Antibody edits against a quercetin 2,3-dioxygenase cupin domain protein

The target is a Chromobacteriaceae protein containing a quercetin 2,3-dioxygenase C-terminal cupin domain, and the binder is an antibody Fv.

Target sequence: MNTDNVVALITPGPQRHLARFHIALGDPSLIYGQQDIASITFRREGNELALYHMALGISETRRIVLPGDEIQLQVDSKMLLIIVRAVSATHVLIDA

Starting binder: VH: QVQLQQSGAELVRPGASVTLSCKASGYTYPGYTIHWVKQTPVHGLEWIGTIIIDKGISAYNQKFKGKAILTAGKSSSTAYMELRSLTSEDSAVYYCTGFDRPIIYWGQGTLVTVSA VL: DVVMTQTPLSLPVSLGDQASISCRSSQSLLQINGVSFVHWYLQKPGQSPNLLIYKASNRASGVPDRFSGSGSGTDFTLKISRVEAEDLGVYFCSQAQQAPMTFGGGTKLEIK

The predicted pose of the binder on its target:
């Protein structure tokens, strides 16, 4: 499993389109800020899909998510938008 | 149990460089993220930067760019911090910290004394 | 940078008293489920900081239930219901939501 996935980079100016990512369940995906390295991990927990968000590698929280959910994460001084599109037995599809 | 074992105290001259180490062991849920924190009486606790040991990827507090260089030995699970061009303002206790869900762990600290 | 303003700087108490320590952030600290990434540490003399409370209100393993944390957004409080001698030291709050990670100035808890 590739654990070096990069979900987002800080981009200049307004953004109207998102990139699509196909992320293995259980593997952290890194989110690079200017001064922060955050991560997200999607895990199947019973019949639910959980999103684990790690800020600064030491602050973790968990949220149950569904396809269609929109999630905003603080990275440095900026908000990153994540949209959950689909989930399979092994992967989740997101736009970020 | 997580242990963060830091290298011993340093007495150094102004203008020199020093490298501190922080060896991590005993993780159950390893994130391999190590932070470095400076403690002085005047400024309290100040975050220096972070490194992900098994990736060698680092990020810095802008205040410490050029002063601190973070590196890692992946096979030894050790984080390193080089402090460059030392001055008396660099005299401090330096901590490393890490995370093993849900607990944040701190090393024992390394005293750096910069003296002419 | 998020400034964490901690009060008081010094807190003299008698054993058995209640103690209360305040930490205020310069901006709201809320995450995806309303959780605040504010942590509390105790640094005893000659020791490194040790985690007491994580995510504003969760006691770390082994921390006595006389310690409680509360708050969200910008205002956070650590309370000690009955101060004991082993509680002496300097208490720090921190935010670990966004870089640069920042700490309060500390509160020295002292008897008498």

The site spans strands and loops, mainly P28–S39, L51–R63 and I71–S77. Binder residues carry H: (heavy) or L: (light), target residues have no prefix, and numbering is sequential along each chain. All structures and binding outcomes here are computed predictions, not measurements. Each trial edits the baseline, the best design so far, which changes only where stated.

1. Q: Assess whether H:Y32F/H:A59T damages predicted binding. A: It doesn't; binding is about level. In CDR-H2, H:A59 packs against Q35 and I37; threonine packs against Q34 and Q35 and hydrogen-bonds to the Q35 backbone, with no net benefit here. Neither ring at H:32 makes steady target contact.

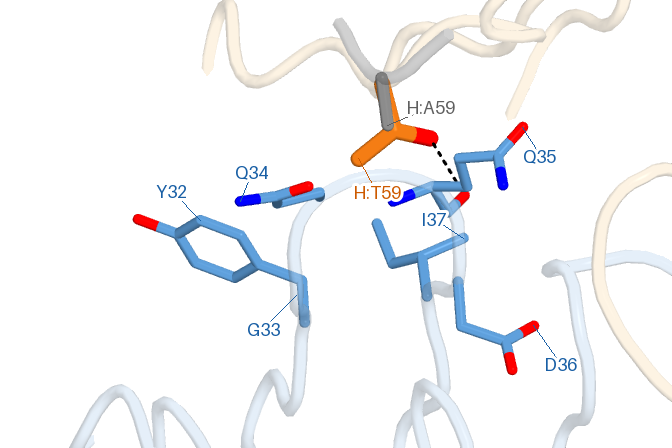
H:A59T near Q34, Q35 and I37, with the old side chain gray, the new one orange and target residues blue. Dashes in these pictures mark polar contacts in a single prediction; the text counts only contacts that most of the models share.

2. Q: If we make H:A59Y/H:F99K/H:R101I, do we lose predicted affinity? A: Yes, it falls sharply, and no reliable pose emerges. In the baseline's CDR-H3, H:F99 covers M54, I58 and E60, while H:R101 forms a salt bridge with E60. Putting charge on a largely greasy patch, removing the bridge or crowding Q35 with tyrosine could each be responsible.

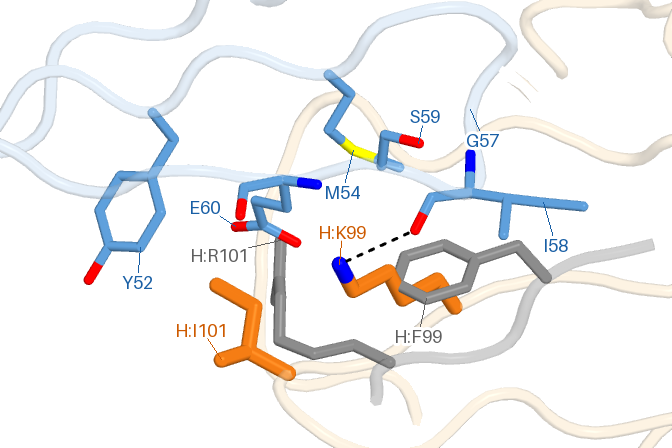
H:F99K/H:R101I with M54, I58 and E60.

3. Q: True or false: H:F99G/L:I32L/L:A99S makes a weaker binder in the model. A: True, far weaker, with no trustworthy placement. Glycine removes the ring covering M54 and I58, a plausible cause. However, the other edits also alter contacting residues: L:I32 rests against T61, R63 and I71, and L:A99 against Q35 and D36.

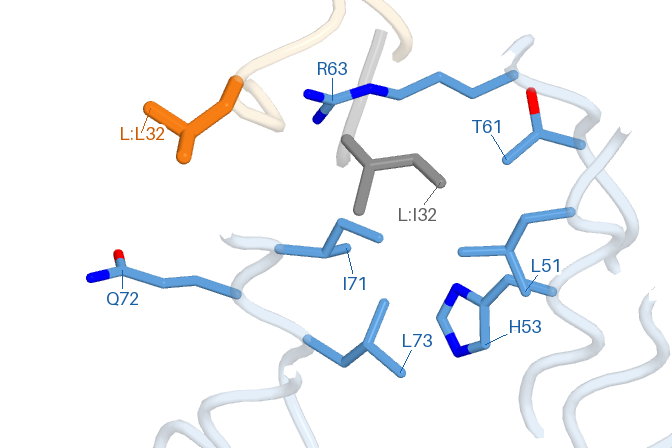
L:I32L, laid onto the baseline pose, near T61, R63 and I71.

4. Q: Assess whether H:F99L/L:A99I/L:P100A damages predicted binding. A: It does, severely, leaving the pose uncertain. Leucine keeps H:99 hydrophobic but lacks the broad, flat ring. In CDR-L3, isoleucine may crowd Q35 and D36, and replacing the proline, which only grazes Q35, may loosen the loop.

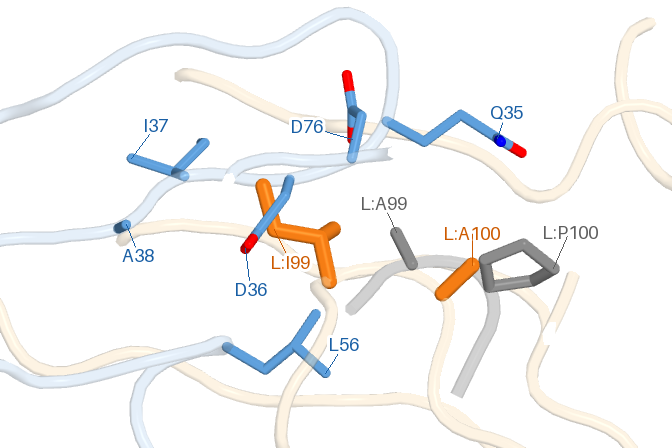
L:A99I/L:P100A, laid onto the baseline pose, beside Q35 and D36.

5. Q: If we make H:A59T/L:Q98I, do we lose predicted affinity? A: No, it is roughly kept. Threonine retains alanine's packing and adds hydrogen bonds to the Q34 and Q35 backbone. Isoleucine keeps glutamine's contact with Q74 and reaches S77. Meanwhile, L:N33 loses its bond to the R62 backbone, perhaps offsetting these gains.

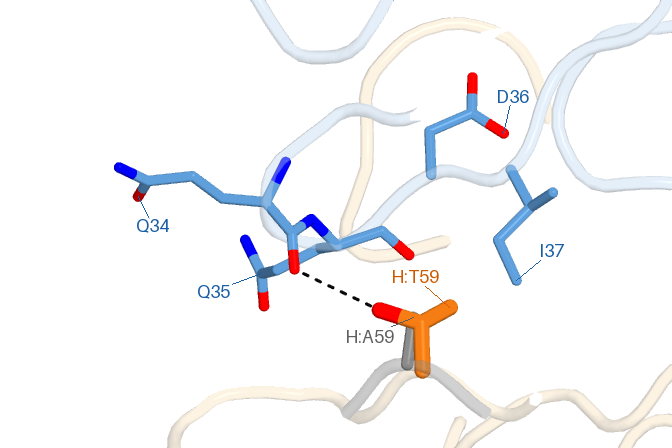
H:A59T beside Q34, Q35 and I37.

6. Q: True or false: H:G31F/H:A59T/L:L30V makes a weaker binder in the model. A: False, it becomes stronger, and this is the new baseline. In CDR-H1, phenylalanine packs against P28 where glycine had no steady contact. H:T59 again bonds to the Q35 backbone, L:A99 gains a backbone hydrogen bond with D36, and L:30 stays off the target. Since H:A59T brought no gain in earlier combinations, the ring on proline is an appealing explanation, though it is not tested alone.

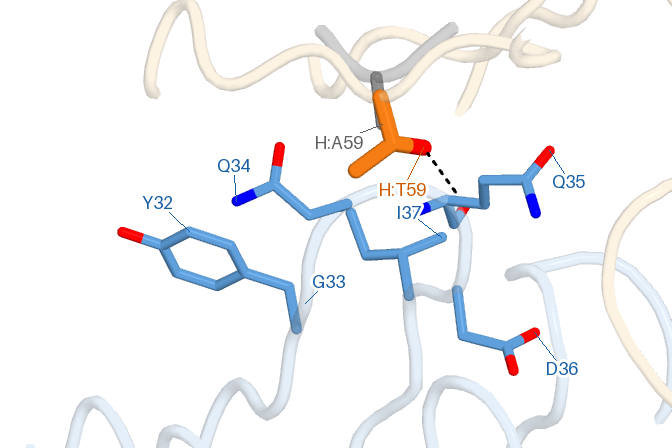
H:A59T near Q34, Q35 and D36.

7. Q: Assess whether H:H35M/H:R101F damages predicted binding. A: It does; binding suffers badly. H:H35 hydrogen-bonds to the L56 backbone and packs against L56 and I58, whereas methionine keeps only I58. Phenylalanine touches E60 but cannot replace arginine's salt bridge, and H:I52 loses L30 and I37. Hydrophobic bulk seems a poor substitute for these polar links.

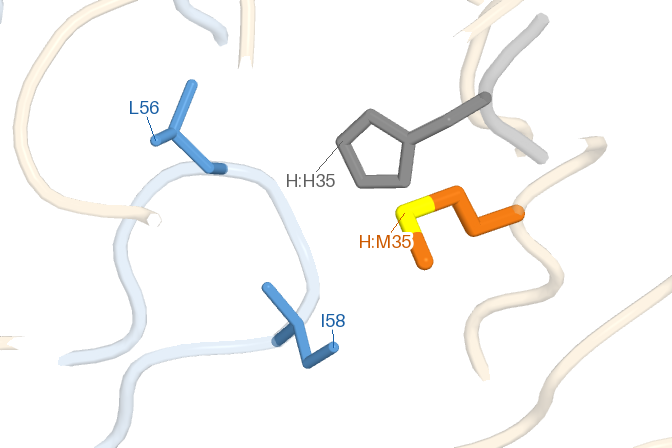
H:H35M with L56 and I58.

8. Q: If we make H:H35E/H:I104L/L:P100A, do we lose predicted affinity? A: Yes, heavily, and the model finds no convincing pose. Glutamate, ordinarily charged, cannot donate a hydrogen bond as histidine can, and would sit beside greasy L56 and I58. Reshaping H:I104, which contacts I58, or losing the CDR-L3 proline may also contribute.

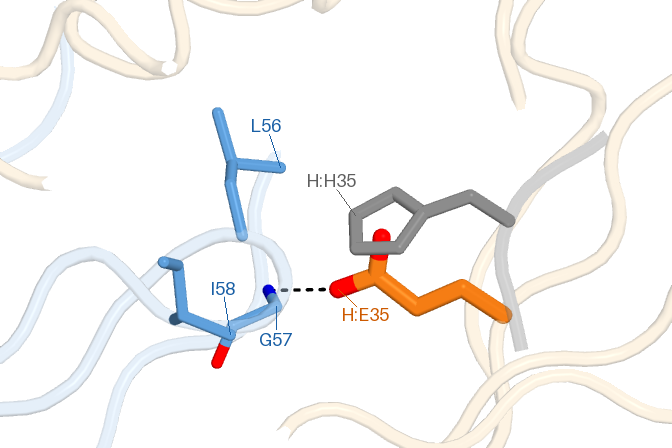
H:H35E near L56, G57 and I58.

9. Q: True or false: L:F37Y/L:A96T makes a weaker binder in the model. A: False; its binding barely shifts. In CDR-L1, tyrosine keeps phenylalanine's packing against A55, S59 and T61, drops E60 and hydrogen-bonds to T61. Threonine trades the L:A96 backbone bond with S59 for packing against I58. These exchanges appear to balance.

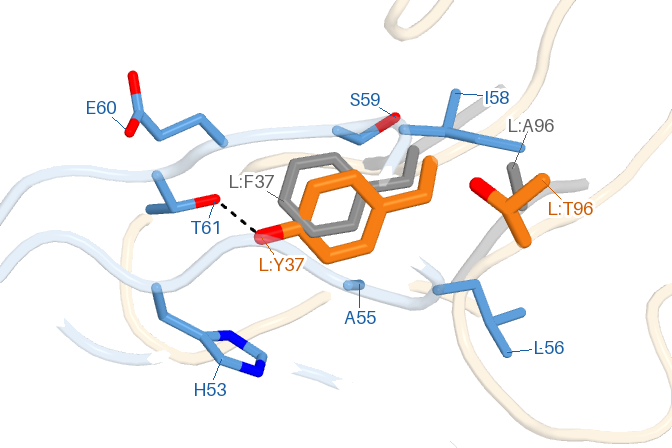
L:F37Y/L:A96T with A55, I58, S59 and T61.

10. Q: Assess whether H:I104T/L:F37Y damages predicted binding. A: It does, greatly. Tyrosine packs as in trial 9 and bonds to H53 and T61, while threonine, like isoleucine, touches I58, so the contacts do not explain the drop. Because tyrosine was tolerated before, suspicion falls on the smaller, more polar H:T104.

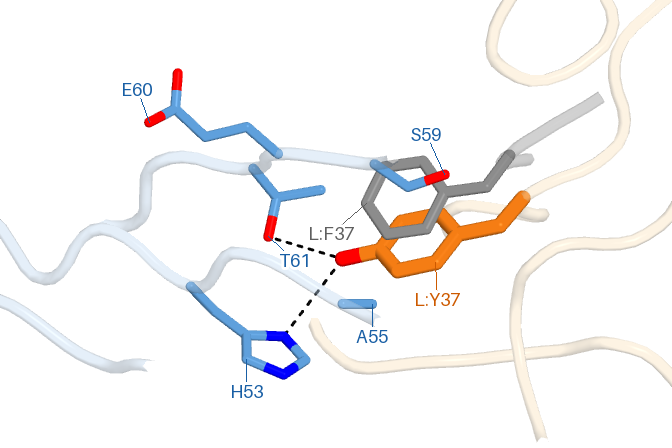
L:F37Y near H53, A55, S59 and T61.

11. Q: If we make H:T50S/H:F99D/L:F37D, do we lose predicted affinity? A: Yes, it drops steeply, with no dependable pose. The rings covering M54 and I58 on one side and A55 and S59–T61 on the other become small acids near E60, probably sacrificing packing and adding repulsion. Serine also removes a methyl group where H:T50 meets I37.

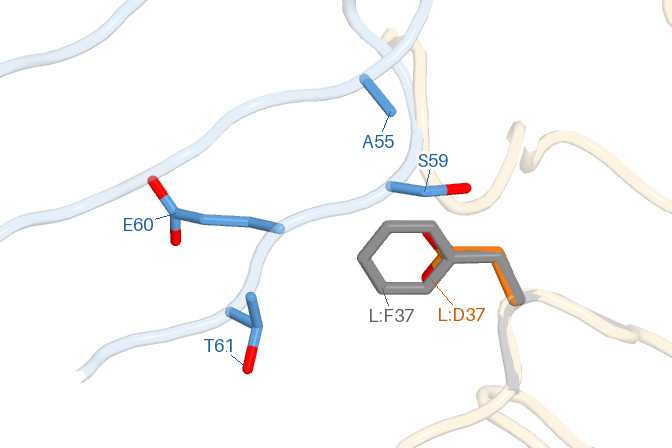
L:F37D, laid onto the baseline pose, near A55, S59, E60 and T61.

12. Q: True or false: H:I104V/L:A96K makes a weaker binder in the model. A: True, much weaker, and its placement is unresolved. Valine shortens the side chain that meets I58. A long, charged lysine may not fit where the L:A96 backbone bonds to S59. Either edit could be responsible.

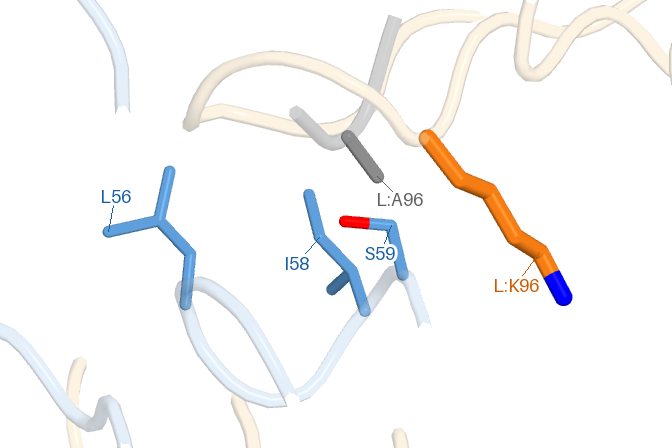
L:A96K near L56, I58 and S59.

13. Q: Assess whether H:Y32F/H:D100E damages predicted binding. A: It doesn't; binding improves, and this becomes the baseline. Neither position steadily contacts the target, before or after. Nearby, H:Y29 and H:P30 gain packing against P28 and H:Y29 bonds to S39, while H:T33 loses G57 and H:Q62 loses its packing against Q35. The benefit may come indirectly, through repositioning of CDR-H1.

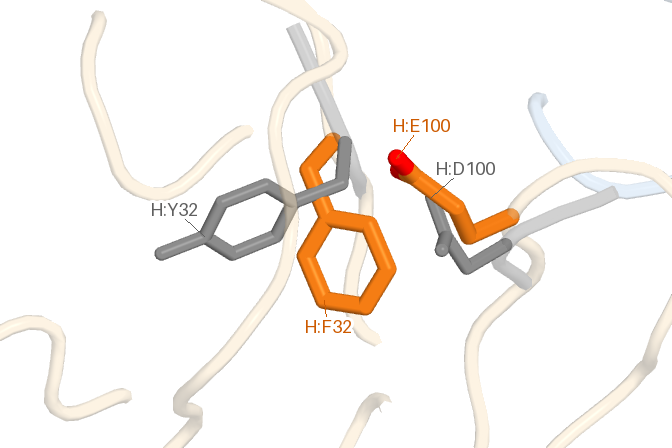
H:Y32F/H:D100E, with no target residue close enough to draw.

14. Q: If we make H:F99N/L:A99P/L:P100S, do we lose predicted affinity? A: Yes, by a wide margin, and no credible pose remains. Small, polar asparagine is a poor match for M54 and I58. Proline lacks the backbone NH that L:A99 may use to bond with D36, and shifting the proline along CDR-L3 could distort that loop.

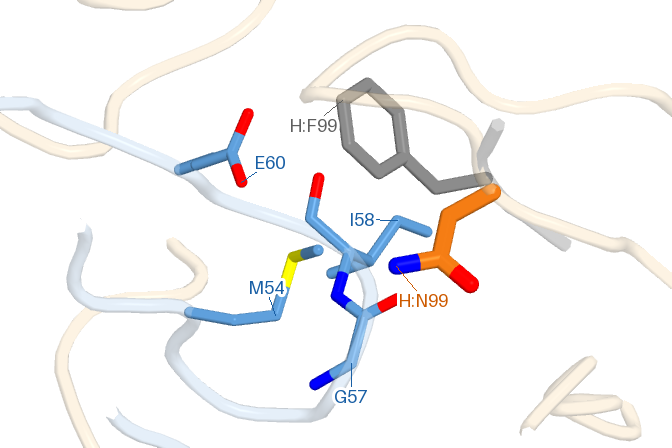
H:F99N, laid onto the baseline pose, near M54, I58 and E60.

15. Q: True or false: L:Q31T/L:N58E/L:Q98I makes a weaker binder in the model. A: False, it becomes stronger and takes over as the baseline. At L:98, a hydrogen bond to Q74 gives way to packing against it. L:31 goes from brushing H53, L73 and Q74 to brushing T61, and L:58 stays out of contact. These changes do not clearly explain the gain, and L:Q98I brought none alongside H:A59T in trial 5.

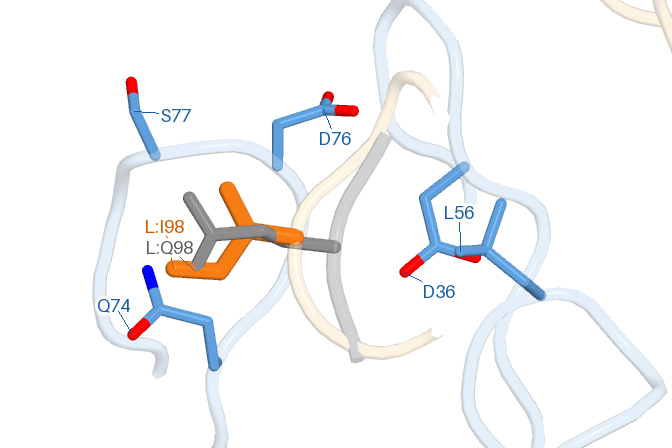
L:Q98I near Q74, D76 and S77.

16. Q: Assess whether H:I52M/H:R101N/L:F37Q damages predicted binding. A: It does; binding suffers. Methionine keeps L30 but loses I37, and asparagine replaces the E60 salt bridge with a hydrogen bond. Glutamine bonds to S59, T61 and the E60 backbone but gives up most of the ring's packing, while L:N33 loses its bond to T61. The new hydrogen bonds apparently cannot repay those losses.

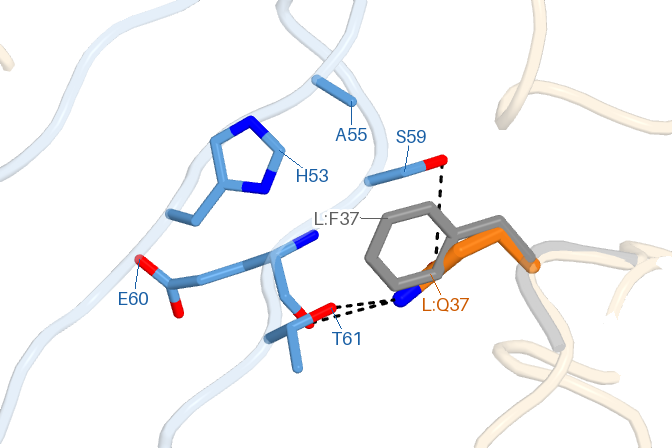
L:F37Q with S59, E60 and T61.

17. Q: If we make H:F99I/L:Y54E, do we lose predicted affinity? A: Yes, it falls a long way. Isoleucine keeps I58 but no longer reaches M54. The framework residue L:Y54 hydrogen-bonds to the I58 and E60 backbone, whereas glutamate makes no lasting contact. H:I104 also loses I58 and L:A96 its bond to S59, suggesting wider disruption along this strand.

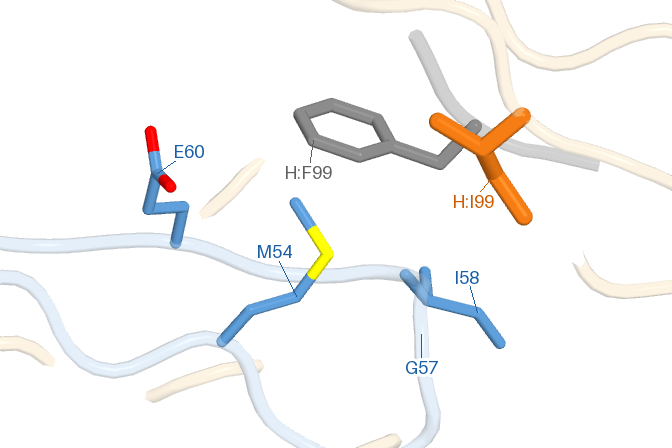
H:F99I with M54, I58 and E60.

The best design comes from trial 15 and carries H:G31F/H:Y32F/H:A59T/H:D100E/L:L30V/L:Q31T/L:N58E/L:Q98I. It is predicted to bind far better than the start, with a confidently modelled interface.

Final binder: VH: QVQLQQSGAELVRPGASVTLSCKASGYTYPFFTIHWVKQTPVHGLEWIGTIIIDKGISTYNQKFKGKAILTAGKSSSTAYMELRSLTSEDSAVYYCTGFERPIIYWGQGTLVTVSA VL: DVVMTQTPLSLPVSLGDQASISCRSSQSLVTINGVSFVHWYLQKPGQSPNLLIYKASERASGVPDRFSGSGSGTDFTLKISRVEAEDLGVYFCSQAQIAPMTFGGGTKLEIK

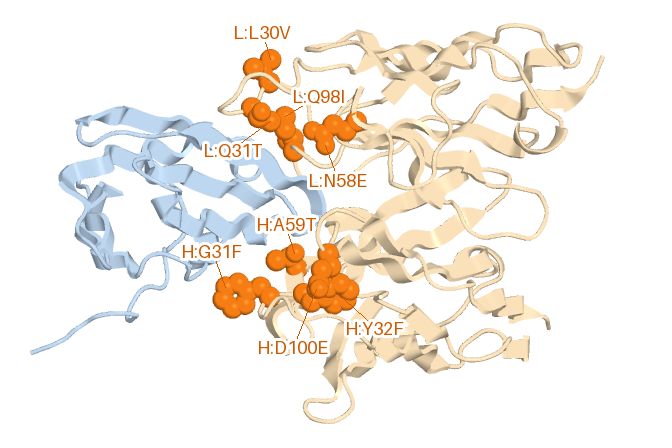
The final complex, with the target pale blue, the binder pale orange and side chains that differ from the start as orange spheres.

The predictions favor preserving the grip on M54–R62, although combined edits leave each position's role an inference. Keep phenylalanine at H:99 over M54 and I58, isoleucine at H:104 against I58, and an aromatic ring at L:37 across A55 and S59–T61. Support this packing with arginine at H:101 for E60, and with histidine at H:35 and tyrosine at L:54 for the target's backbone.

At the edges, the favored design places aromatics at H:29 and H:31 against P28, isoleucine at H:52 against L30 and I37, threonine at H:59 by Q35, and isoleucine at L:98 by Q74. It keeps small residues at L:96 and L:99, and proline at L:100. Avoid shrinking the central hydrophobic side chains, putting charges among them, or trading their packing and the E60 salt bridge for extra hydrogen bonds.